# Reshaping a nanobody against a bacterial histidine kinase, one step at a time

The target is a histidine kinase from a Planctomycetaceae bacterium, possibly a single domain of it. The binder is a nanobody of 118 residues.

Target sequence: MSENLRFFTSRKHPVWAPIDIAEVVQESLKRVRAYQARRNVHVRCDPLTSVFAYGDQEWITMAVTNLLENAIEHTPSESHYRVTVDVDSRKTRVLVEDQGPGITPGSEYQIFKPFYTTQPGATGLGLANVRRVIEIHGGGIQVANMEHGGALFILKLPRIQAQQAA

Starting binder sequence: QVQLQESGGGLVQAGGSLRLSCAGSGRTLSTFVLAWFRQAPGKEREFVSSINWDGSITVYRDSVKGRFTIARDNAANAVYLQMNSLKPEDTAVYYCAAFDPDTFGLYWGQGTQVTVSS

In silico complex, binder last:
């Protein structure tokens, strides 16, 4: 049974600051712990190295939390999903792999529309919230099917150097 | 706070029509994405239709496409669902939902009963 995704903030604008994406992922994993237990789903997360972005820590944590909840929902019981944080020269990325059925080919755009869902009991807002938050932060989100099954979600944020924020 | 109130539900024979209304109060809905959901007895709530803030994008669940039409009237602070060619399987409590993309707030109405008799 999918959990109703609830993402709400009383603030109408982000509070911009340097944020550590490793800390964001750690906090998001804490927030989903009960849902993981109810679904009997496990996470595999490599050791996290600090990488930085400029943004609202609360909003980005809620976006990552929504992405993890999506992975937990679609991963079979007694299986795992995987979270990875990496960088390239210009972007910090959060990668989330699930073990579900993957995305219907051709629906990659539709899954991010608000309220779009074929799943009973779901609101269809989780991925729309993720896309909206990340786009406000100058980033993007994309999805691809894994060769062995399941979906890979790639959340991208512009990389910053910590001294530029000081 | 946003308050949503549905109206227009009732008992109708199969093949008939109903028009549901949802009025917003407390705040204007002009920037919200608006939607209708429904819940039949013993089933999970399911998506029916949605409409973006300016009405340029509408989405329908497959089983209602061509029979139901969502519309909004921002001046009246309202959203509507015209339901034509009703079937017994459309019997449910219908809920209005409003999503504020600026605050990520989600608001629900109290629901209105639609019963389609064969």
């Amino acid at each position: 049974m999918s959990e109703n995704l609830r993402f709400f903030t009383s603030r109408k604008h982000p509070v911009w600051a340097p944020i550590d994406i490793a800390e964001v992922v750690q906090e998001s994993l804490k927030r989903v712990r009960a849902y993981q237990a109810r679904r009997n789903v496990h996470v595999r997360c490599d050791p996290l190295t600090s990488v930085f972005a400029y943004g609202d820590q609360e909003w980005i944590t809620m976006a990552v939390t929504n992405l993890l909840e999506n992975a937990i929902e679609h991963t079979p019981s007694e299986s795992h999903y995987r979270v990875t944080v990496d960088v390239d020269s210009r972007k910090t990325r959060v990668l989330v792999e699930d073990q579900g059925p993957g995305i219907t080919p051709g629906s990659e755009y539709q899954i991010f529309k608000p309220f779009y869902t074929t799943q009973p009991g779901a609101t269809g807002l989780g991925l729309a919230n993720v896309r909206r938050v990340i786009e406000i932060h100058g980033g993007g989100i994309q999805v691809a099917n894994m060769e062995h099954g399941g979906a890979l979600f790639i959340l991208k944020l512009p990389r910053i150097q910590a001294q530029q924020a000081a | 706070q946003v308050q949503l109130q549905e109206s227009g539900g009732g008992l109708v024979q199969a093949g008939g029509s109903l028009r549901l209304s949802c009025a917003g109060s407390g705040r204007t809905l002009s920037t919200f994405v608006l939607a209708w959901f429904r819940q039949a007895p013993g089933k999970e709530r399911e998506f029916v239709s949605s409409i973006n803030w300016d009405g340029s994008i509408t989405v329908y669940r497959d089983s209602v496409k061509g029979r139901f039409t969502i519309a909004r009237d921002n001046a009246a602070n309202a959203v509507y669902l015209q339901m034509n060619s009703l079937k017994p399987e459309d019997t449910a409590v219908y809920y209005c939902a409003a999503f504020d993309p600026d605050t990520f707030g989600l608001y629900w109405g109290q629901g209105t009963q639609v019963t389609v008799s064969s």

Residues are numbered sequentially along each chain, not by an antibody scheme. None of these binders was made or tested; the structures and the effects on binding are all computed.

The starting nanobody was modelled against two neighbouring parts of the target. The first centers on target F115, in a loop. Binder V33, A35, F37, F47, S50, A97, F99 and L106 all packed against that one ring. The second is formed by the target's N-terminal stretch and nearby helices, where binder F104 sat among F7, T9, W59, N129, R132 and V133. Binder D102 formed a salt bridge with target R132, while the backbones of binder T103 and R45 hydrogen-bonded to those of target T9 and G121.

Each step altered the best design so far, the baseline. Changes were carried forward only when the result was predicted to bind better.

## Step 1: F104R

With F104R, in CDR3, the binder was predicted to hold the target less firmly, and the baseline kept F104. That phenylalanine had packed on target F7, T9, W59, N129, R132 and V133. The model gave no reliable placement for R104. A likely reason is that arginine brought a positive charge to a largely greasy spot that also holds the positive R132.

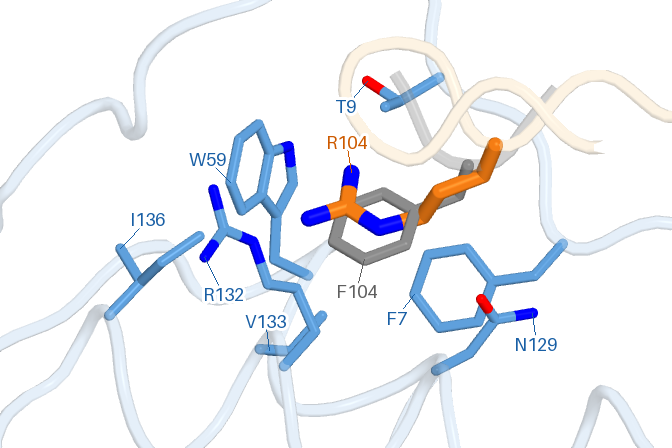
Close-up of F104R, with the old side chain gray, the new one orange and target residues, including F7, W59 and R132, blue. Here and below, any dashes link polar atoms that lie close in one sampled model; only those that persist from model to model count as bonds in the text.

## Step 2: F104L

Note on F104L, at the same CDR3 position: predicted binding went down, so F104 stayed. Leucine is greasy too, but smaller and without a ring, and its position could not be modelled with confidence. This suggests that greasiness alone was not enough beside target F7 and W59, and that the aromatic ring's size and shape mattered.

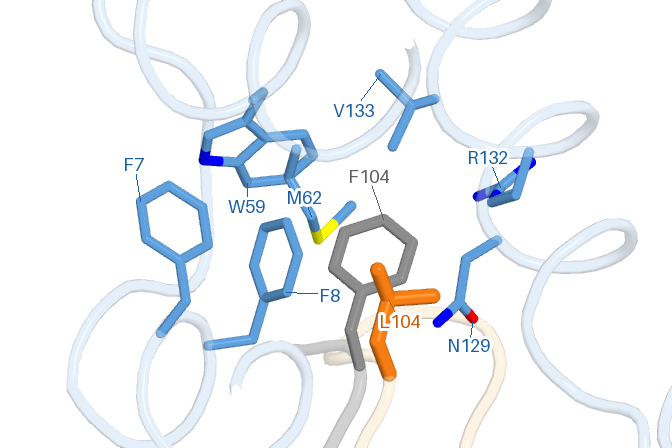
Close-up of F104L near target residues F7, W59, M62 and V133.

## Step 3: T103V

The predicted effect of T103V, one residue earlier in CDR3, was neutral, and the baseline kept T103. The threonine had packed on target K12 and made a backbone-to-backbone hydrogen bond with T9. V103 kept only light contact with F8, T9, R11 and K12, and that hydrogen bond was no longer seen. The contacts do not explain why losing it cost so little.

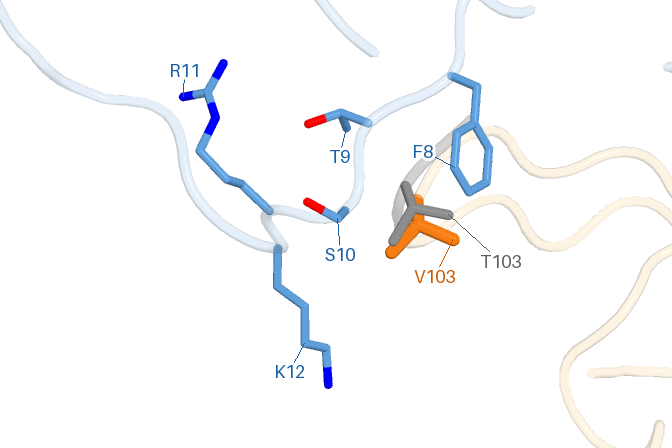
Close-up of T103V beside target residues F8 to K12.

## Step 4: P101E, F104K and L106V

Flagging P101E, F104K and L106V, all in CDR3: the combination was predicted to be looser than the baseline, and none was kept. P101 had only grazed target R132, F104 filled its greasy pocket, and L106 packed on F115, T123 and L125. The new side chains had no trustworthy placement. Lysine's charge probably suited the F104 pocket poorly, but the three changes came together and their effects cannot be separated.

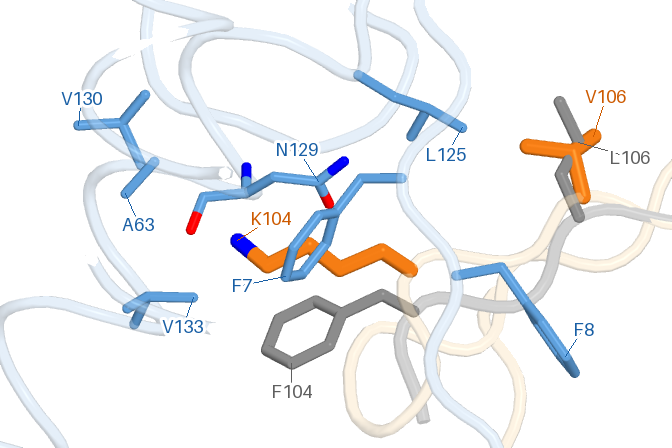
Close-up of F104K and L106V, laid onto the baseline's pose, near target residues F7, L125 and V133.

## Step 5: L106V

With L106V alone, the binder was predicted to hold the target more firmly, and V106 entered the baseline. The shorter side chain still packed on target F115 and L125 but let go of T123, which binder W108 now touched. S50 lost its contact with F115, and F104 its contact with N129. The smaller valine may simply have fitted better here, since the contact count offers no obvious gain.

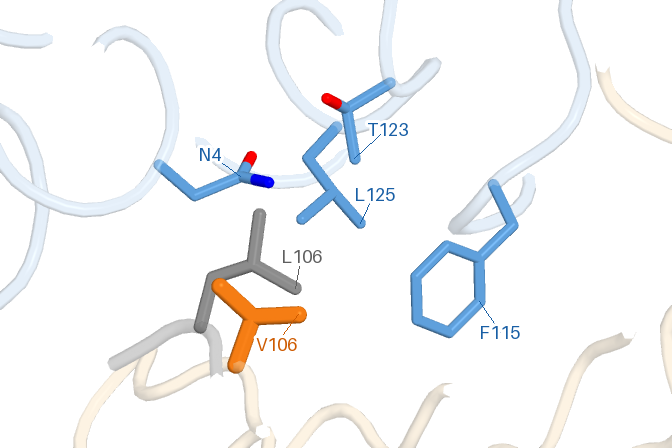
Close-up of L106V with target residues N4, F115, T123 and L125.

## Step 6: V33I, A98S and D102F

Note on V33I in CDR1 with A98S and D102F in CDR3: predicted binding went down sharply, and all three were dropped. V33 had packed on target P114 and F115, A98 had lightly touched F115, and D102 had paired with R132. No dependable pose emerged for the replacements. Phenylalanine has no charge to offer R132, a plausible part of the loss, though the trio was never split.

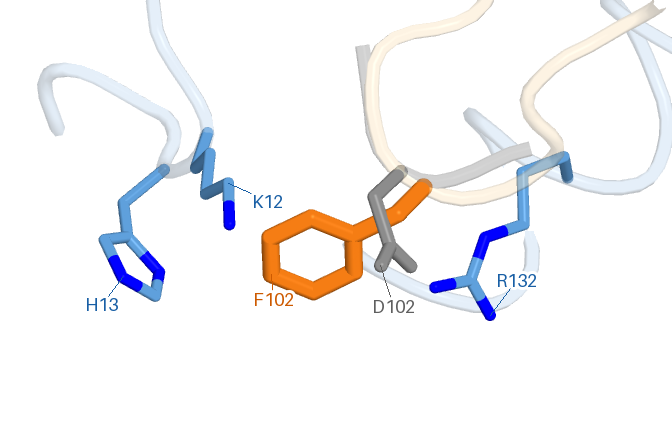
Close-up of D102F, laid onto the baseline's pose, with target residues K12, H13 and R132.

## Step 7: F32Y, G105I and V106L

The predicted effect of F32Y in CDR1 with G105I and V106L in CDR3 was strongly detrimental, so the baseline was unchanged. F32 had no lasting contact with the target, G105 only brushed F8, and V106 packed on F115 and L125. The new side chains could not be placed reliably. V106L undid the change that had helped in step 5, which may have contributed, but the share of each change is unknown.

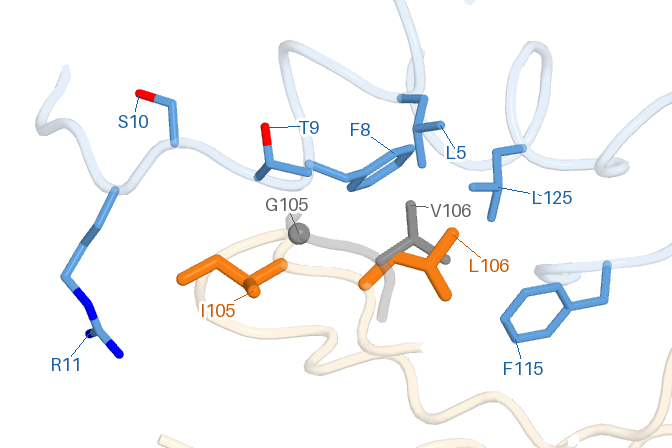
Close-up of V106L and G105I near target residues L5, F8, F115 and L125.

## Step 8: D102R, G105I and V106L

Flagging D102R, G105I and V106L, all in CDR3: the result was predicted to be far looser than the baseline, which stood. D102 had formed a salt bridge with target R132. Arginine there would set positive against positive, a likely source of repulsion. The model gave no firm pose for any of the three, and G105I and V106L had also been present in the previous step's poor result, so the blame cannot be assigned.

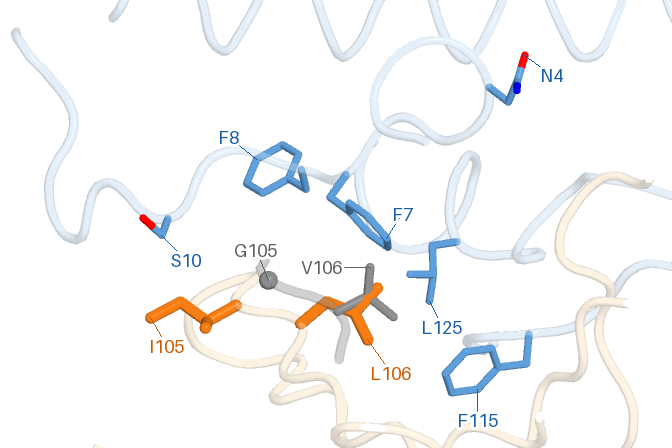
Close-up of V106L and G105I near target residues N4, F8, F115 and L125.

## Step 9: F104R

With F104R again, now on the baseline carrying V106, the binder was predicted to hold the target much less firmly. F104 was retained. It had been packing on target F7, W59, R132 and V133, and R104 again lacked a credible placement. As in step 1, a lone positive charge probably fitted poorly among greasy residues and close to R132.

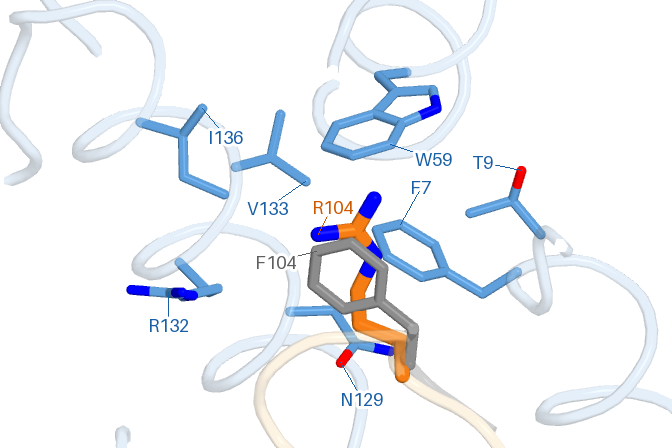
Close-up of F104R, laid onto the baseline's pose, with target residues F7, W59, R132 and V133.

## Step 10: V33L, A35R and D102H

Note on V33L and A35R in CDR1 with D102H in CDR3: predicted binding went down by a wide margin, and the baseline held. V33 had packed on target P114 and F115, A35 on F115, and D102 had paired with R132. Nothing certain can be read from the new poses. Replacing small A35 with long, charged arginine probably crowded F115, but the other two changes may have hurt as well.

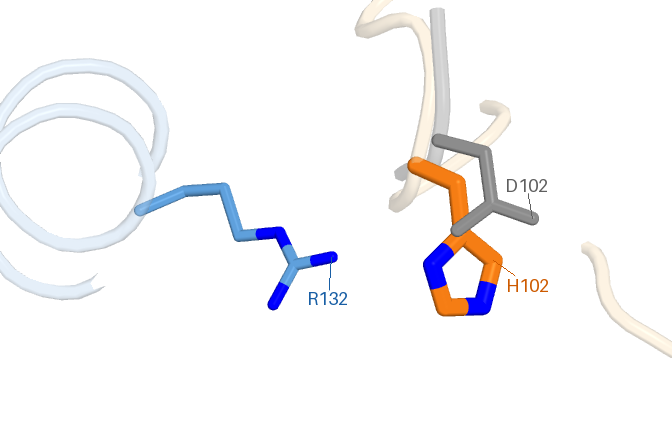
Close-up of D102H, laid onto the baseline's pose, beside target R132.

## Step 11: V33N, F104P and G105E

The predicted effect of V33N in CDR1 with F104P and G105E in CDR3 was severely detrimental, and none was carried forward. V33 had packed on target P114 and F115, F104 on F7, W59, R132 and V133, while G105 skimmed F8. The altered residues had no reliable pose. Proline lacks the aromatic ring that filled the F104 pocket, which may explain part of the drop.

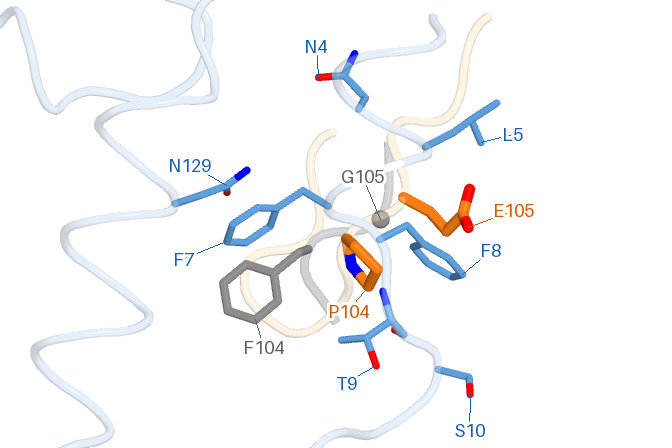
Close-up of F104P and G105E, laid onto the baseline's pose, near target residues F7, F8, T9 and N129.

## Step 12: P101F

Flagging P101F, in CDR3: it was predicted to be far looser than the baseline, so P101 remained. The proline had barely met target R132, so little direct contact was at stake. The phenylalanine could not be positioned with confidence, and the contacts do not account for so large a fall.

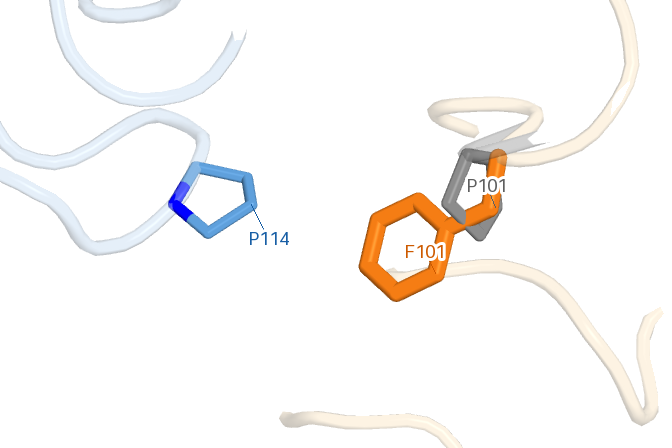
Close-up of P101F, laid onto the baseline's pose, beside target P114.

## Step 13: I57D, F104R and G105K

With I57D in CDR2 and F104R and G105K in CDR3, the binder was predicted to hold the target more firmly, and all three joined the baseline. D57 still packed on target K113, as I57 had, and added a salt bridge, as expected when opposite charges meet. R104 packed on W59 and N129, no longer on F7, R132 or V133. K105 had no steady contact. F104R alone had failed on this same baseline, so its companions mattered, though which one did is unresolved.

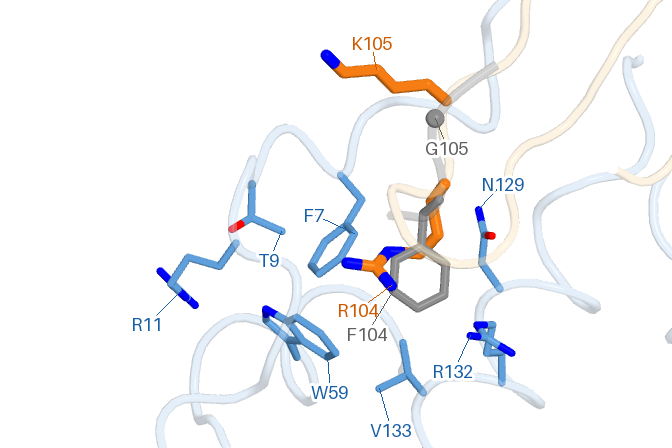
Close-up of F104R and G105K near target residues F7, W59, N129 and R132.

## Step 14: F32H, V33Y and P101F

Note on F32H and V33Y in CDR1 with P101F in CDR3: predicted binding went up, and all three were carried forward. Y33 packed on target P114 and F115, as V33 had, and H32, like F32, had no steady contact. P101 had offered a backbone hydrogen bond to R132; F101 instead packed on F8, P114, A128 and R132. R104 gained a side-chain hydrogen bond to the backbone of T9, while D102 lost its salt bridge with R132. The larger aromatic surface at 33 and 101 may have outweighed that loss. P101F alone had failed in step 12, before the step 13 changes, so it seems to depend on its surroundings.

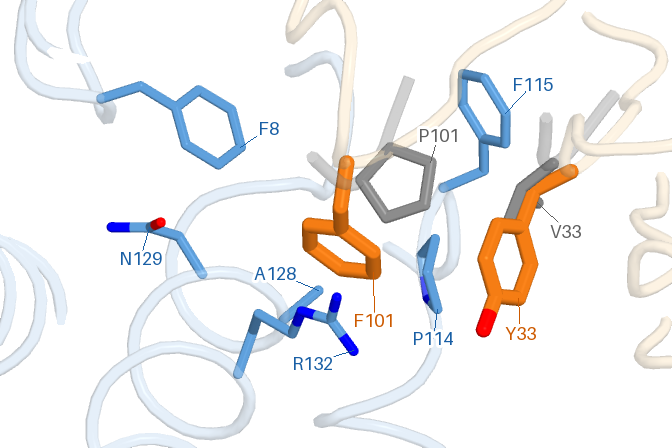
Close-up of P101F and V33Y with target residues F8, P114, F115 and R132.

## Step 15: A97R

The predicted effect of A97R, in CDR3, was strongly detrimental, and A97 stayed. The small alanine had packed directly on target F115. Arginine had no reliable placement there, probably because it is too bulky and too charged for a tight, greasy contact.

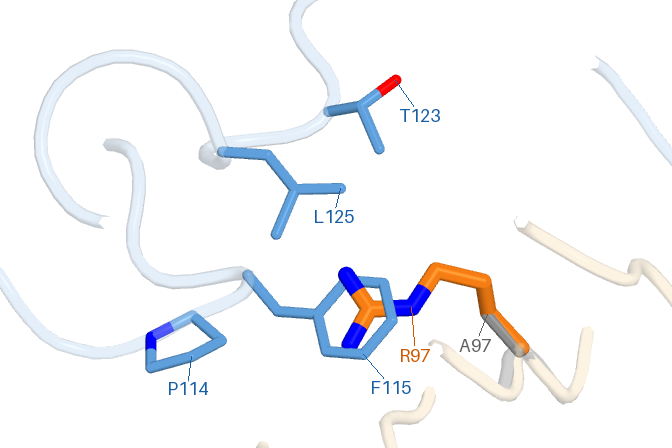
Close-up of A97R, laid onto the baseline's pose, with target residues P114, F115, T123 and L125.

## Step 16: F101Y

Flagging F101Y, in CDR3: it was predicted to be looser than the baseline, which kept F101. Y101 still packed on target P114 and R132 but lost F8 and A128. R104 also lost its hydrogen bonds to T9 and S10, although E44, F99 and V106 each picked up a contact. Tyrosine's added polar hydroxyl may have suited the greasy side of this site less well.

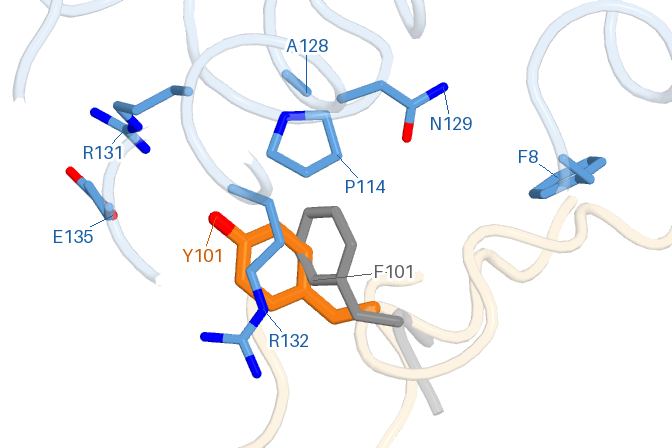
Close-up of F101Y near target residues F8, P114, A128 and R132.

## The final design

The best design was the baseline from step 14. It carries F32H, V33Y, I57D, P101F, F104R, G105K and L106V, and is predicted to bind far better than the start, through an interface modelled with confidence.

Final binder sequence: QVQLQESGGGLVQAGGSLRLSCAGSGRTLSTHYLAWFRQAPGKEREFVSSINWDGSDTVYRDSVKGRFTIARDNAANAVYLQMNSLKPEDTAVYYCAAFDFDTRKVYWGQGTQVTVSS

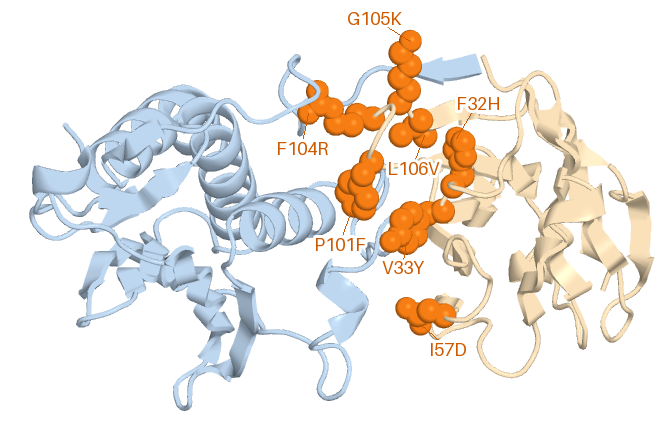
The whole final complex, with the target pale blue, the binder pale orange and the side chains that differ from the start shown as orange spheres.

## What this target wants from a binder

The predictions favor a binder built around target F115. Small alanines at 35 and 97 let the binder come close, with F37, F47 and F99 packing around them. Arginine at 97 was predicted to be very harmful by itself; at 35 it appeared only in a failed group. Position 33 also faces P114 and F115, and tyrosine was the one replacement there found in a successful group.

At 106, valine was favored over leucine when tested alone. At 57, an acidic side chain can pair with target K113, though its benefit was never isolated.

The region around target F8, T9 and R132 depends on context. Phenylalanine at 101 failed alone but belonged to a later successful group, where tyrosine then proved a poorer substitute. At 104, phenylalanine outperformed lone arginine or leucine in the early baselines, yet arginine succeeded alongside I57D and G105K. In the final model it hydrogen-bonds to T9 and to the backbones of S10 and R11.

D102's salt bridge with R132 looked valuable early, and every group replacing D102 fared badly, but the final design was predicted to improve without that bond. The predictions therefore favor keeping the F115 contacts snug and greasy, placing charge where it has a partner, and testing changes at 101 and 104 together with their neighbours.